Researcher: The target is ribose 5-phosphate isomerase from Bacillota, possibly one domain of it.
Target sequence: MSNYFNDKRGQYEKIINILCEYKGINREKLLEILKDKECKYLFFLLIKKYGCDDMKMIQQDFPSINTKNINSNFRKAREKILLNTKIRNMYFEAENVLEKIE
Starting nanobody, numbered straight along the chain: QVQLAESGGGLVQPGGSLRLSCSASGGFDKIKYFGWYRQAPGKQRELVASIVQVEDYITNYADSVKGRFTISRDNVEKRVYLEMNNLKPEDTAVYYCNAQRGSTDYWGQGTQVTVSS

Here is the predicted structure of the unmutated complex.
Amino acid sequence: MSNYFNDKRGQYEKIINILCEYKGINREKLLEILKDKECKYLFFLLIKKYGCDDMKMIQQDFPSINTKNINSNFRKAREKILLNTKIRNMYFEAENVLEKIE
Amino acid sequence: QVQLAESGGGLVQPGGSLRLSCSASGGFDKIKYFGWYRQAPGKQRELVASIVQVEDYITNYADSVKGRFTISRDNVEKRVYLEMNNLKPEDTAVYYCNAQRGSTDYWGQGTQVTVSS
């Protein structure tokens, strides 16, 4: 059976791949995810939703992220999903894809 | 397909209270976003309150109703409520339930709320 931490790493990678696809970038350019305000908010919503917010794992890709960044951006992103139909649609679409990926 | 039905509207004096209810046929448990909107004659429809499931349920309110209105979701009764307290004449409008399942919006037919002395 799969290792719990390997499952979370796998889920994190699926999240990264979805966001890269939304941006039309490959994974080498993943830092651009946090430059796009909508993708940034989506990233923080998804990592919290799926429990993929381990700091050591995230810092391998985004060294400047810390617990304060995660909590602050998650709070802002929750506000956006309540008020912004575009961000809400993107979140629900990503959630659906993530739950269908094998 | 989702069909929404509102109830609980009516005529009330200023300072009074009403509780609106919204039920959904066709998969209440699959709906993660509900909103209450209102539209007064000659005005644009505006968001009053919303509730969305992300990790937990989170809510938002228009500034004009903060502290007076409360949105809630009851998964046992399969209803969404708007508790409206300390009602004012400017709250007079048709109130609509809105739900989003996936990327599809659904709207009820509306219920009239009239606040008049």
Nothing here has been measured in a lab: the structures are computed, and each effect is called from a structure prediction model's interface score.

Researcher: The starting design is the first incumbent. What happens with S50L + V52E, both in CDR2? The binder's S50 makes only slight contact with the target's L82, while V52 packs against that same leucine.

Modeller: This design is predicted to bind more weakly, so the start remains the incumbent. The model doesn't place either new side chain with confidence, so there are no new contacts to read. A charged glutamate probably suits the greasy L82 less well than valine did, but the two mutations can't be separated.

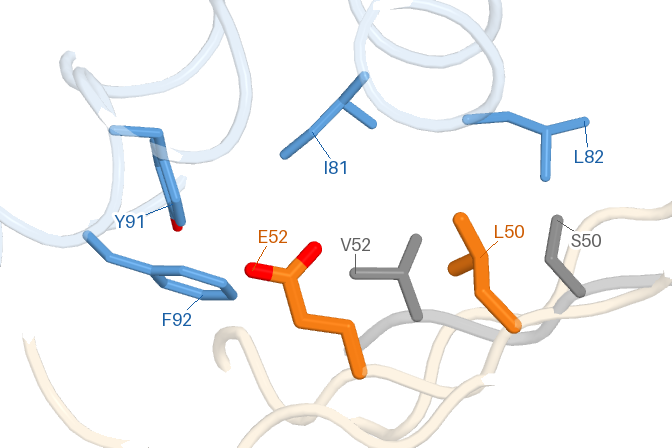
In this close-up of S50L and V52E, the old side chains are gray, the new ones orange, and the target's I81, L82, Y91 and F92 blue. Throughout, dashed lines are the polar contacts of just the one model drawn; the text goes by what most predictions agree on, which may be fewer bonds.

Researcher: Next is K32M + S103F. K32, in CDR1, packs on the target's F92 and forms a salt bridge with E95, though it also sits near the like-charged K49. S103, in CDR3, lightly touches the target's N89 and E93.

Modeller: The pair is predicted to destabilize the complex, and the incumbent stays. Neither new side chain has a reliable position. Methionine has no charge to offer E95, which may contribute, but phenylalanine arrived at the same time and the blame can't be divided.

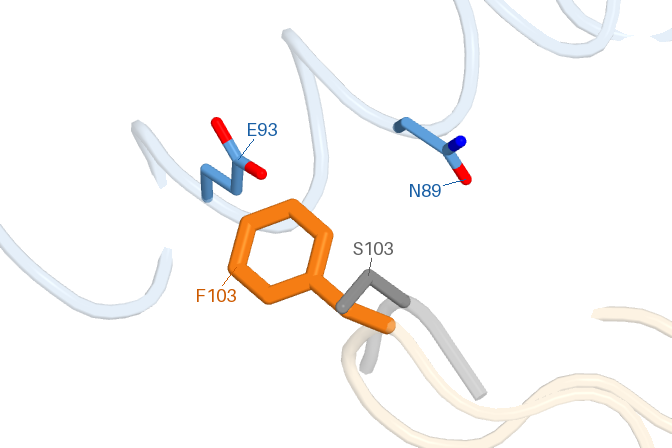
S103F is laid onto the earlier design's pose, beside the target's N89 and E93.

Researcher: S50Y on its own, then. The serine still has just that slight contact with the target's L82.

Modeller: S50Y is a poorer predicted binder than the incumbent, which is kept. The tyrosine's placement is too uncertain to yield contacts. One possible reason is size: tyrosine is far bulkier than serine, and there may be little room for it here.

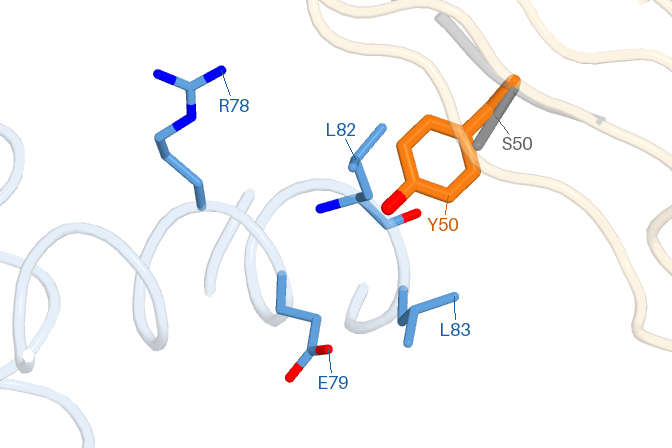
S50Y is laid onto the earlier design's pose, with the target's R78, E79, L82 and L83 drawn.

Researcher: What about V54I? V54 is in CDR2 and packs on the target's I81.

Modeller: V54I is expected to leave affinity about where it was, so the incumbent isn't replaced. The isoleucine packs on the target's R78 and Y91 instead of I81. Both residues are greasy and similar in size, which may be why the exchange costs and gains so little.

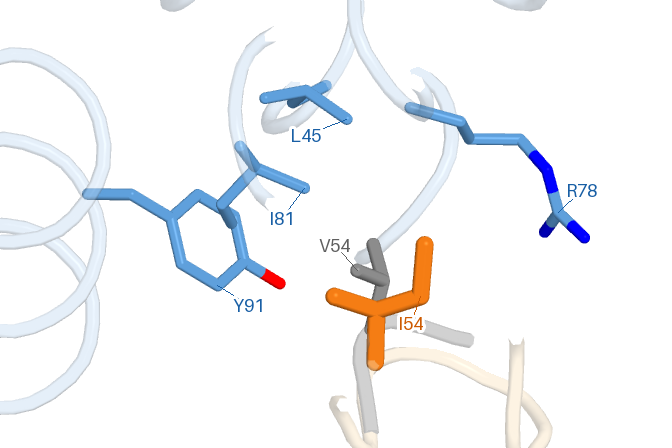
A close-up shows V54I with the target's L45, R78, I81 and Y91.

Researcher: Now Y33R + S50F. Y33, in CDR1, packs on the target's R88 and F92; S50 is the CDR2 serine near L82.

Modeller: Affinity is expected to be reduced, and the incumbent carries on unchanged. Neither replacement is placed confidently. Arginine would bring a positive charge towards the target's own R88, a plausible source of repulsion, but S50F may be just as responsible.

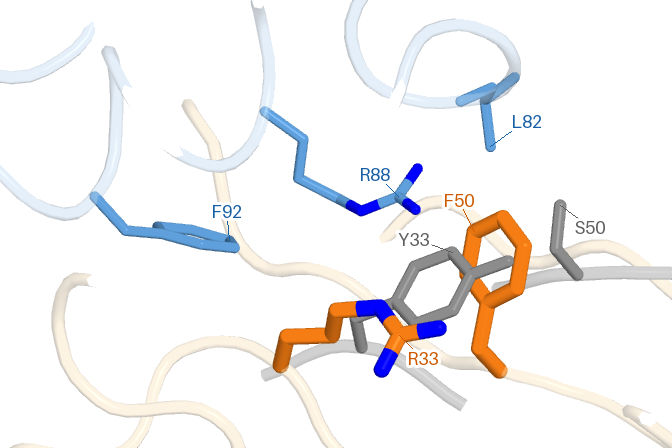
Y33R and S50F appear in close-up with the target's L82, R88 and F92.

Researcher: I58W is a single mutation in CDR2. The isoleucine packs on the target's R78 and L82.

Modeller: I58W is predicted to bind much more tightly and becomes the new incumbent. The tryptophan packs on the target's L45, F74, R78 and I81, probably because its large aromatic side chain can cover more of this mostly greasy patch. Around it, the side chain of S50 now hydrogen-bonds to the backbone of L82, and V54 trades I81 for K49 and Y91. The binder's D56 loses its salt bridge with R78, so the gain comes despite that loss.

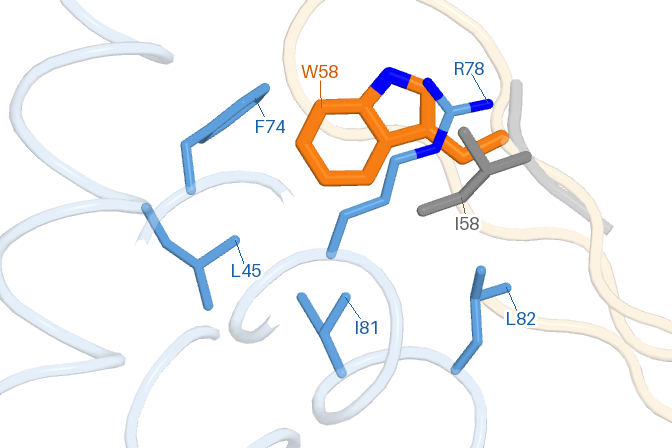
I58W is shown in close-up among the target's L45, F74, R78, I81 and L82.

Researcher: With W58 in place, take V54L + G102Q. V54 now packs on the target's K49 and Y91, and its backbone hydrogen-bonds to K49. G102, in CDR3, lightly touches the target's N89 and F92.

Modeller: The pair is predicted to leave the complex about as stable as before, so neither mutation is carried forward. L54 packs on the target's I81 and Y91 but loses K49, while Q102 makes only light contact with F92 and N96. The binder's E55 gains K48, whereas W58 loses L45, F74 and I81. Those contact changes look larger than the effect, and they don't explain why it is so small.

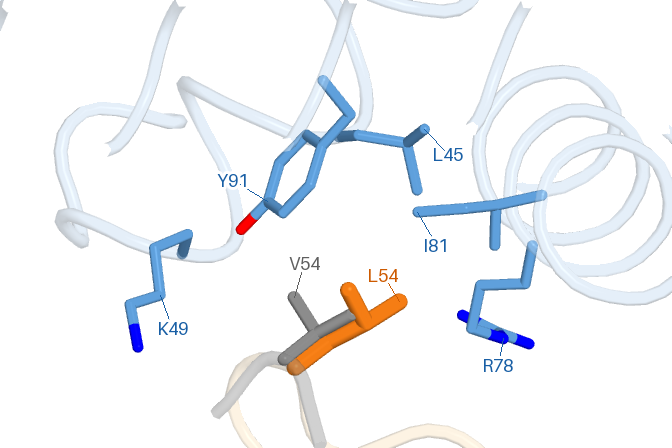
The close-up shows V54L with the target's L45, K49, R78, I81 and Y91.

Researcher: How does W58D do? In the incumbent, W58 packs on the target's L45, F74, R78 and I81.

Modeller: W58D is a poorer predicted binder, and W58 is retained. The aspartate does form a salt bridge with the target's R78, but it no longer reaches L45, F74 or I81. The new charge pair apparently doesn't make up for the lost greasy contact.

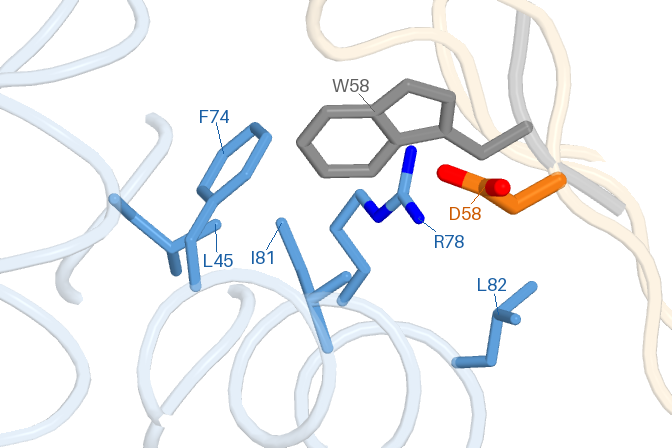
W58D is seen in close-up with the target's L45, F74, R78, I81 and L82.

Researcher: Y33E + T59S next. Y33 packs on the target's R88 and F92, and T59, in CDR2, barely meets L82.

Modeller: This design is predicted to destabilize the complex strongly, leaving the incumbent in place. Neither new side chain is confidently positioned. Glutamate could in principle attract the target's R88, but it lacks the aromatic ring that tyrosine sets against F92, which may matter more. The pair doesn't show how much T59S contributes.

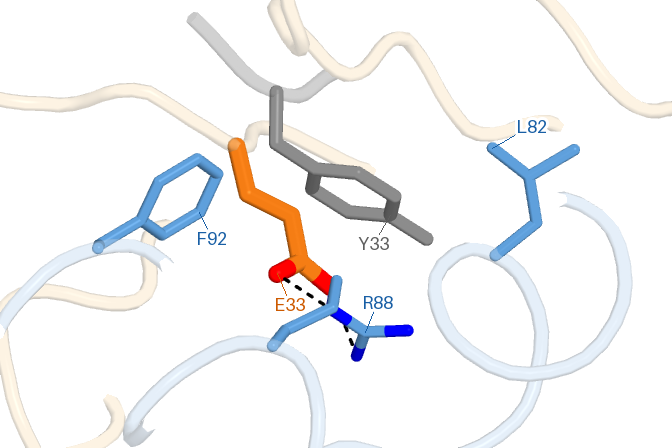
Y33E is drawn in close-up with the target's L82, R88 and F92.

Researcher: Then two neighbours in CDR1, K32S + Y33M. K32 packs on the target's F92 and E95 and has a salt bridge with E95; Y33 packs on R88 and F92.

Modeller: Binding is predicted to be far weaker, and the incumbent keeps both original residues. The model gives no dependable placement for S32 or M33. The pair removes a positive charge and an aromatic ring together, a likely cost beside E95 and F92, though the share of each is unknown.

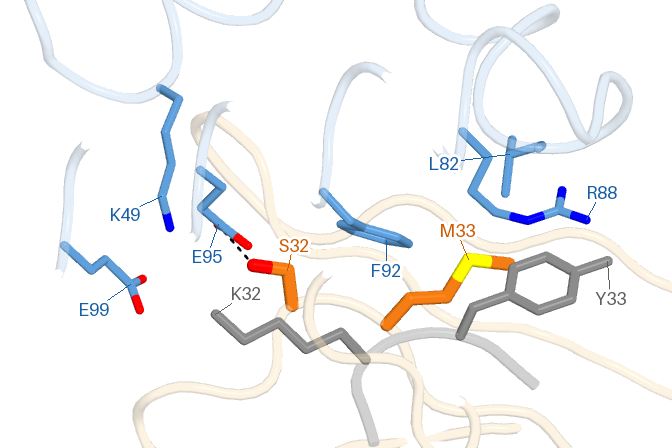
K32S and Y33M appear in close-up with the target's K49, L82, R88, F92, E95 and E99.

Researcher: And K32V alone? The lysine's contacts are the same: packing on the target's F92 and E95, and the salt bridge with E95.

Modeller: K32V is expected to reduce affinity, so K32 stays in the incumbent. The valine still packs on the target's F92, but contact with E95 is gone. Valine is uncharged and can't replace the salt bridge, which probably accounts for at least part of the loss.

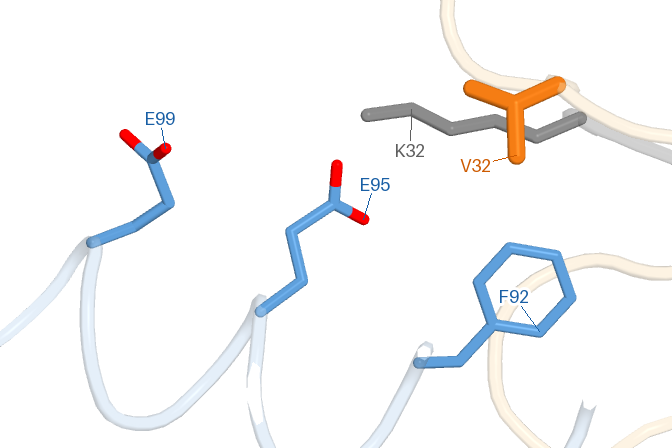
The close-up shows K32V near the target's F92, E95 and E99.

Researcher: S50I is another single mutation. In the incumbent, the side chain of S50 hydrogen-bonds to the backbone of the target's L82.

Modeller: S50I is a far poorer predicted binder, and the incumbent holds on to its serine. The isoleucine packs on L82 but can't form the hydrogen bond, a likely part of the cost. Elsewhere, the binder's E55 gains the target's K48 while V54 loses Y91.

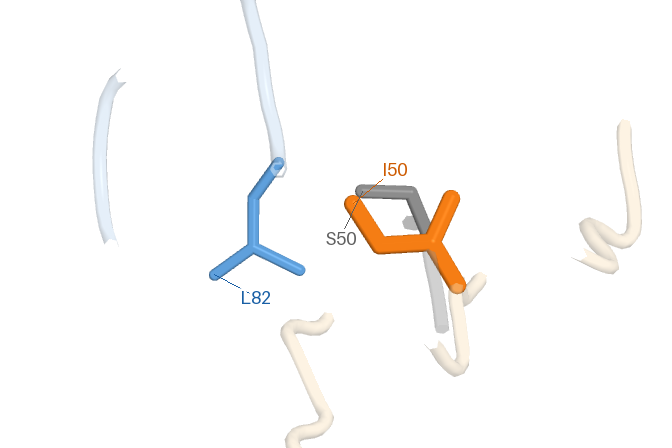
S50I is shown in close-up against the target's L82.

Researcher: Consider V52L + W58L. V52 packs on the target's I81 and L82, and W58 on L45, F74, R78 and I81.

Modeller: The pair is predicted to bind more weakly than the incumbent, which remains. L52 adds the target's F92 to its contacts, but L58 reaches only R78 and L82. D56 regains its salt bridge with R78, while Y33 loses F92, S50 loses its hydrogen bond to L82, and V54 loses its backbone hydrogen bond to K49. Leucine is smaller than tryptophan and not aromatic, a plausible weakness at 58, though V52L may share the blame.

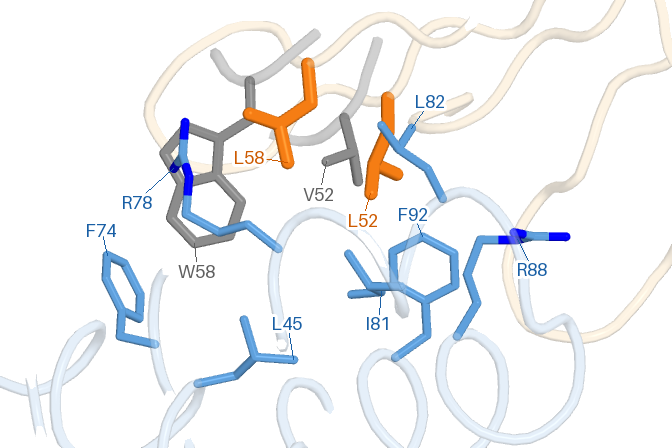
V52L and W58L are seen in close-up with the target's L45, F74, R78, I81, L82, R88 and F92.

Researcher: A related pair is V52G + W58F, with the same starting contacts at both positions.

Modeller: This one is also predicted to destabilize the complex, and the incumbent is unchanged. G52 only grazes the target's L82, as expected of a residue with no side chain to pack. F58 packs on R78, I81 and L82. Y33 gains L82, and V54 gains L45 and F74 but loses its backbone hydrogen bond to K49. Which mutation does more harm remains open.

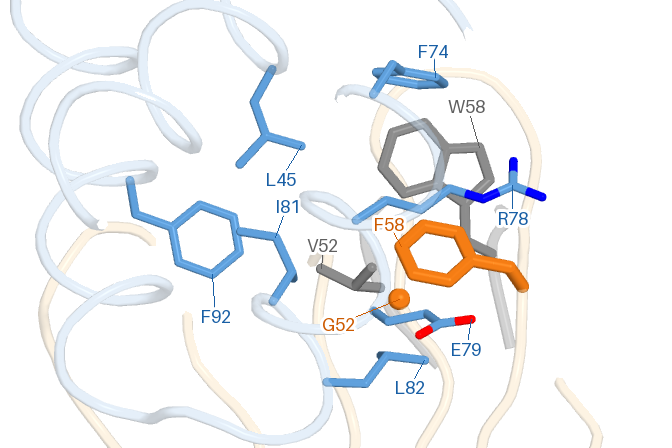
The close-up shows V52G and W58F with the target's L45, F74, R78, E79, I81, L82 and F92.

Researcher: What about T59S + S103T? T59 barely meets the target's L82, and S103 packs on N89.

Modeller: The pair is expected to enhance affinity greatly, and both mutations join W58 in the new incumbent. S59 still makes only light contact, now with the target's R78 and L82, while T103 packs on N89 and E93. The binder's E55 gains K48 and K49, and W58 gains K48 but loses F74; Q100 loses F92. Threonine is slightly larger than serine, which may help it reach E93, but neither mutation can claim the credit alone.

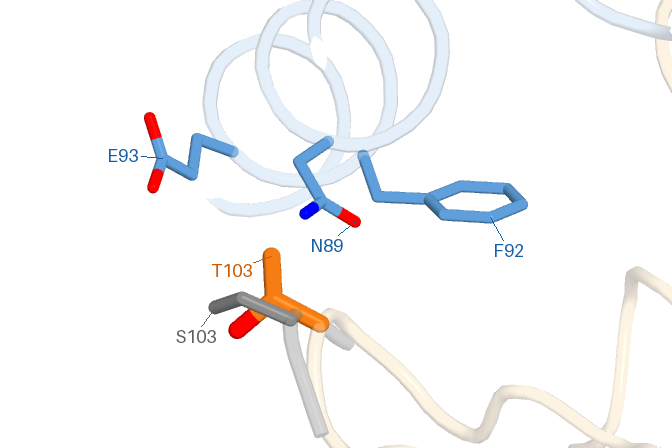
S103T is drawn in close-up with the target's N89, F92 and E93.

Researcher: Does K32R keep what the lysine does? K32 packs on the target's F92, forms the salt bridge with E95 and lies near the like-charged K49.

Modeller: K32R is a far poorer predicted binder, so the incumbent keeps K32. The arginine retains all of those contacts, so they don't explain the result. Elsewhere, W58 gains the target's F74, but Y33 loses F92, V52 loses I81, and V54 loses its backbone hydrogen bond to K49. Arginine's greater bulk may disturb the neighbours, but that is only a guess.

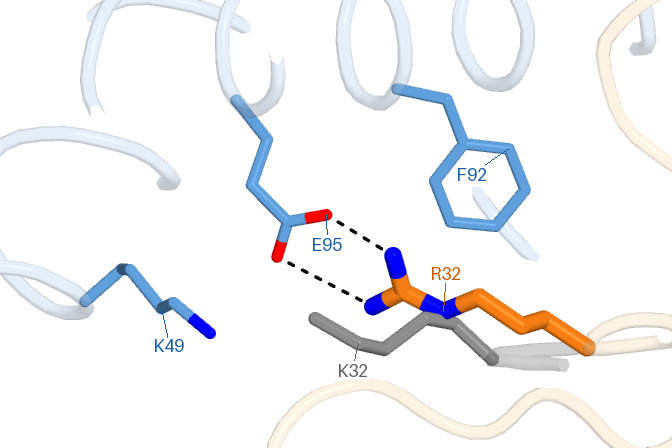
K32R appears in close-up with the target's K49, F92 and E95.

Researcher: Which design stands as the best overall?

Modeller: It is the one carrying I58W + T59S + S103T, a far better predicted binder than the start.
Best design: QVQLAESGGGLVQPGGSLRLSCSASGGFDKIKYFGWYRQAPGKQRELVASIVQVEDYWSNYADSVKGRFTISRDNVEKRVYLEMNNLKPEDTAVYYCNAQRGTTDYWGQGTQVTVSS

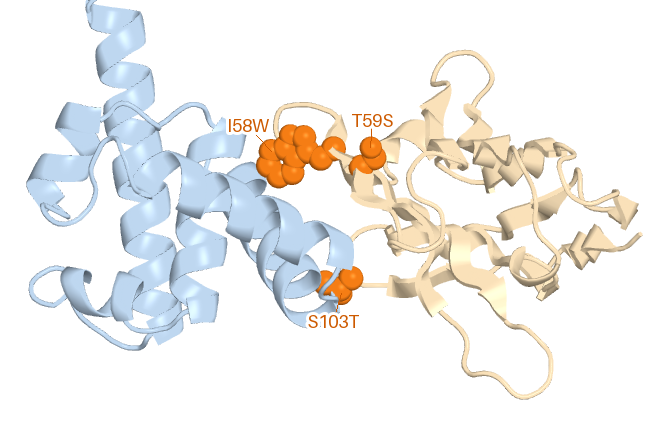
The whole final complex has the target in pale blue and the binder in pale orange, with side chains that differ from the start as orange spheres.

Researcher: So what does this target want from a binder?

Modeller: The predictions favor a large aromatic at 58, set against the target's L45, K48, R78 and I81. Tryptophan beats isoleucine and aspartate directly; leucine and phenylalanine also fare worse, but only alongside changes at V52. Position 50 favors small, polar serine: tyrosine and isoleucine lose on their own, and leucine and phenylalanine lose in pairs.

In CDR1, lysine is favored at 32, beside the target's F92 and E95. Valine and even arginine do worse alone, so positive charge by itself isn't enough. Tyrosine is favored at 33, against R88 and F92, although its replacements were only tested in pairs. The same doubt applies to valine at 52, where glutamate, leucine and glycine all came with other mutations.

Position 54 looks more forgiving among greasy residues. Serine at 59 with threonine at 103 is favored as a pair, with the credit unassigned. Q100, which hydrogen-bonds to the target's R88 and N89, was never varied, so its importance is untested.

What the predictions advise against is bulk at 50, an acid in place of the aromatic at 58, and any of the tried substitutions for K32.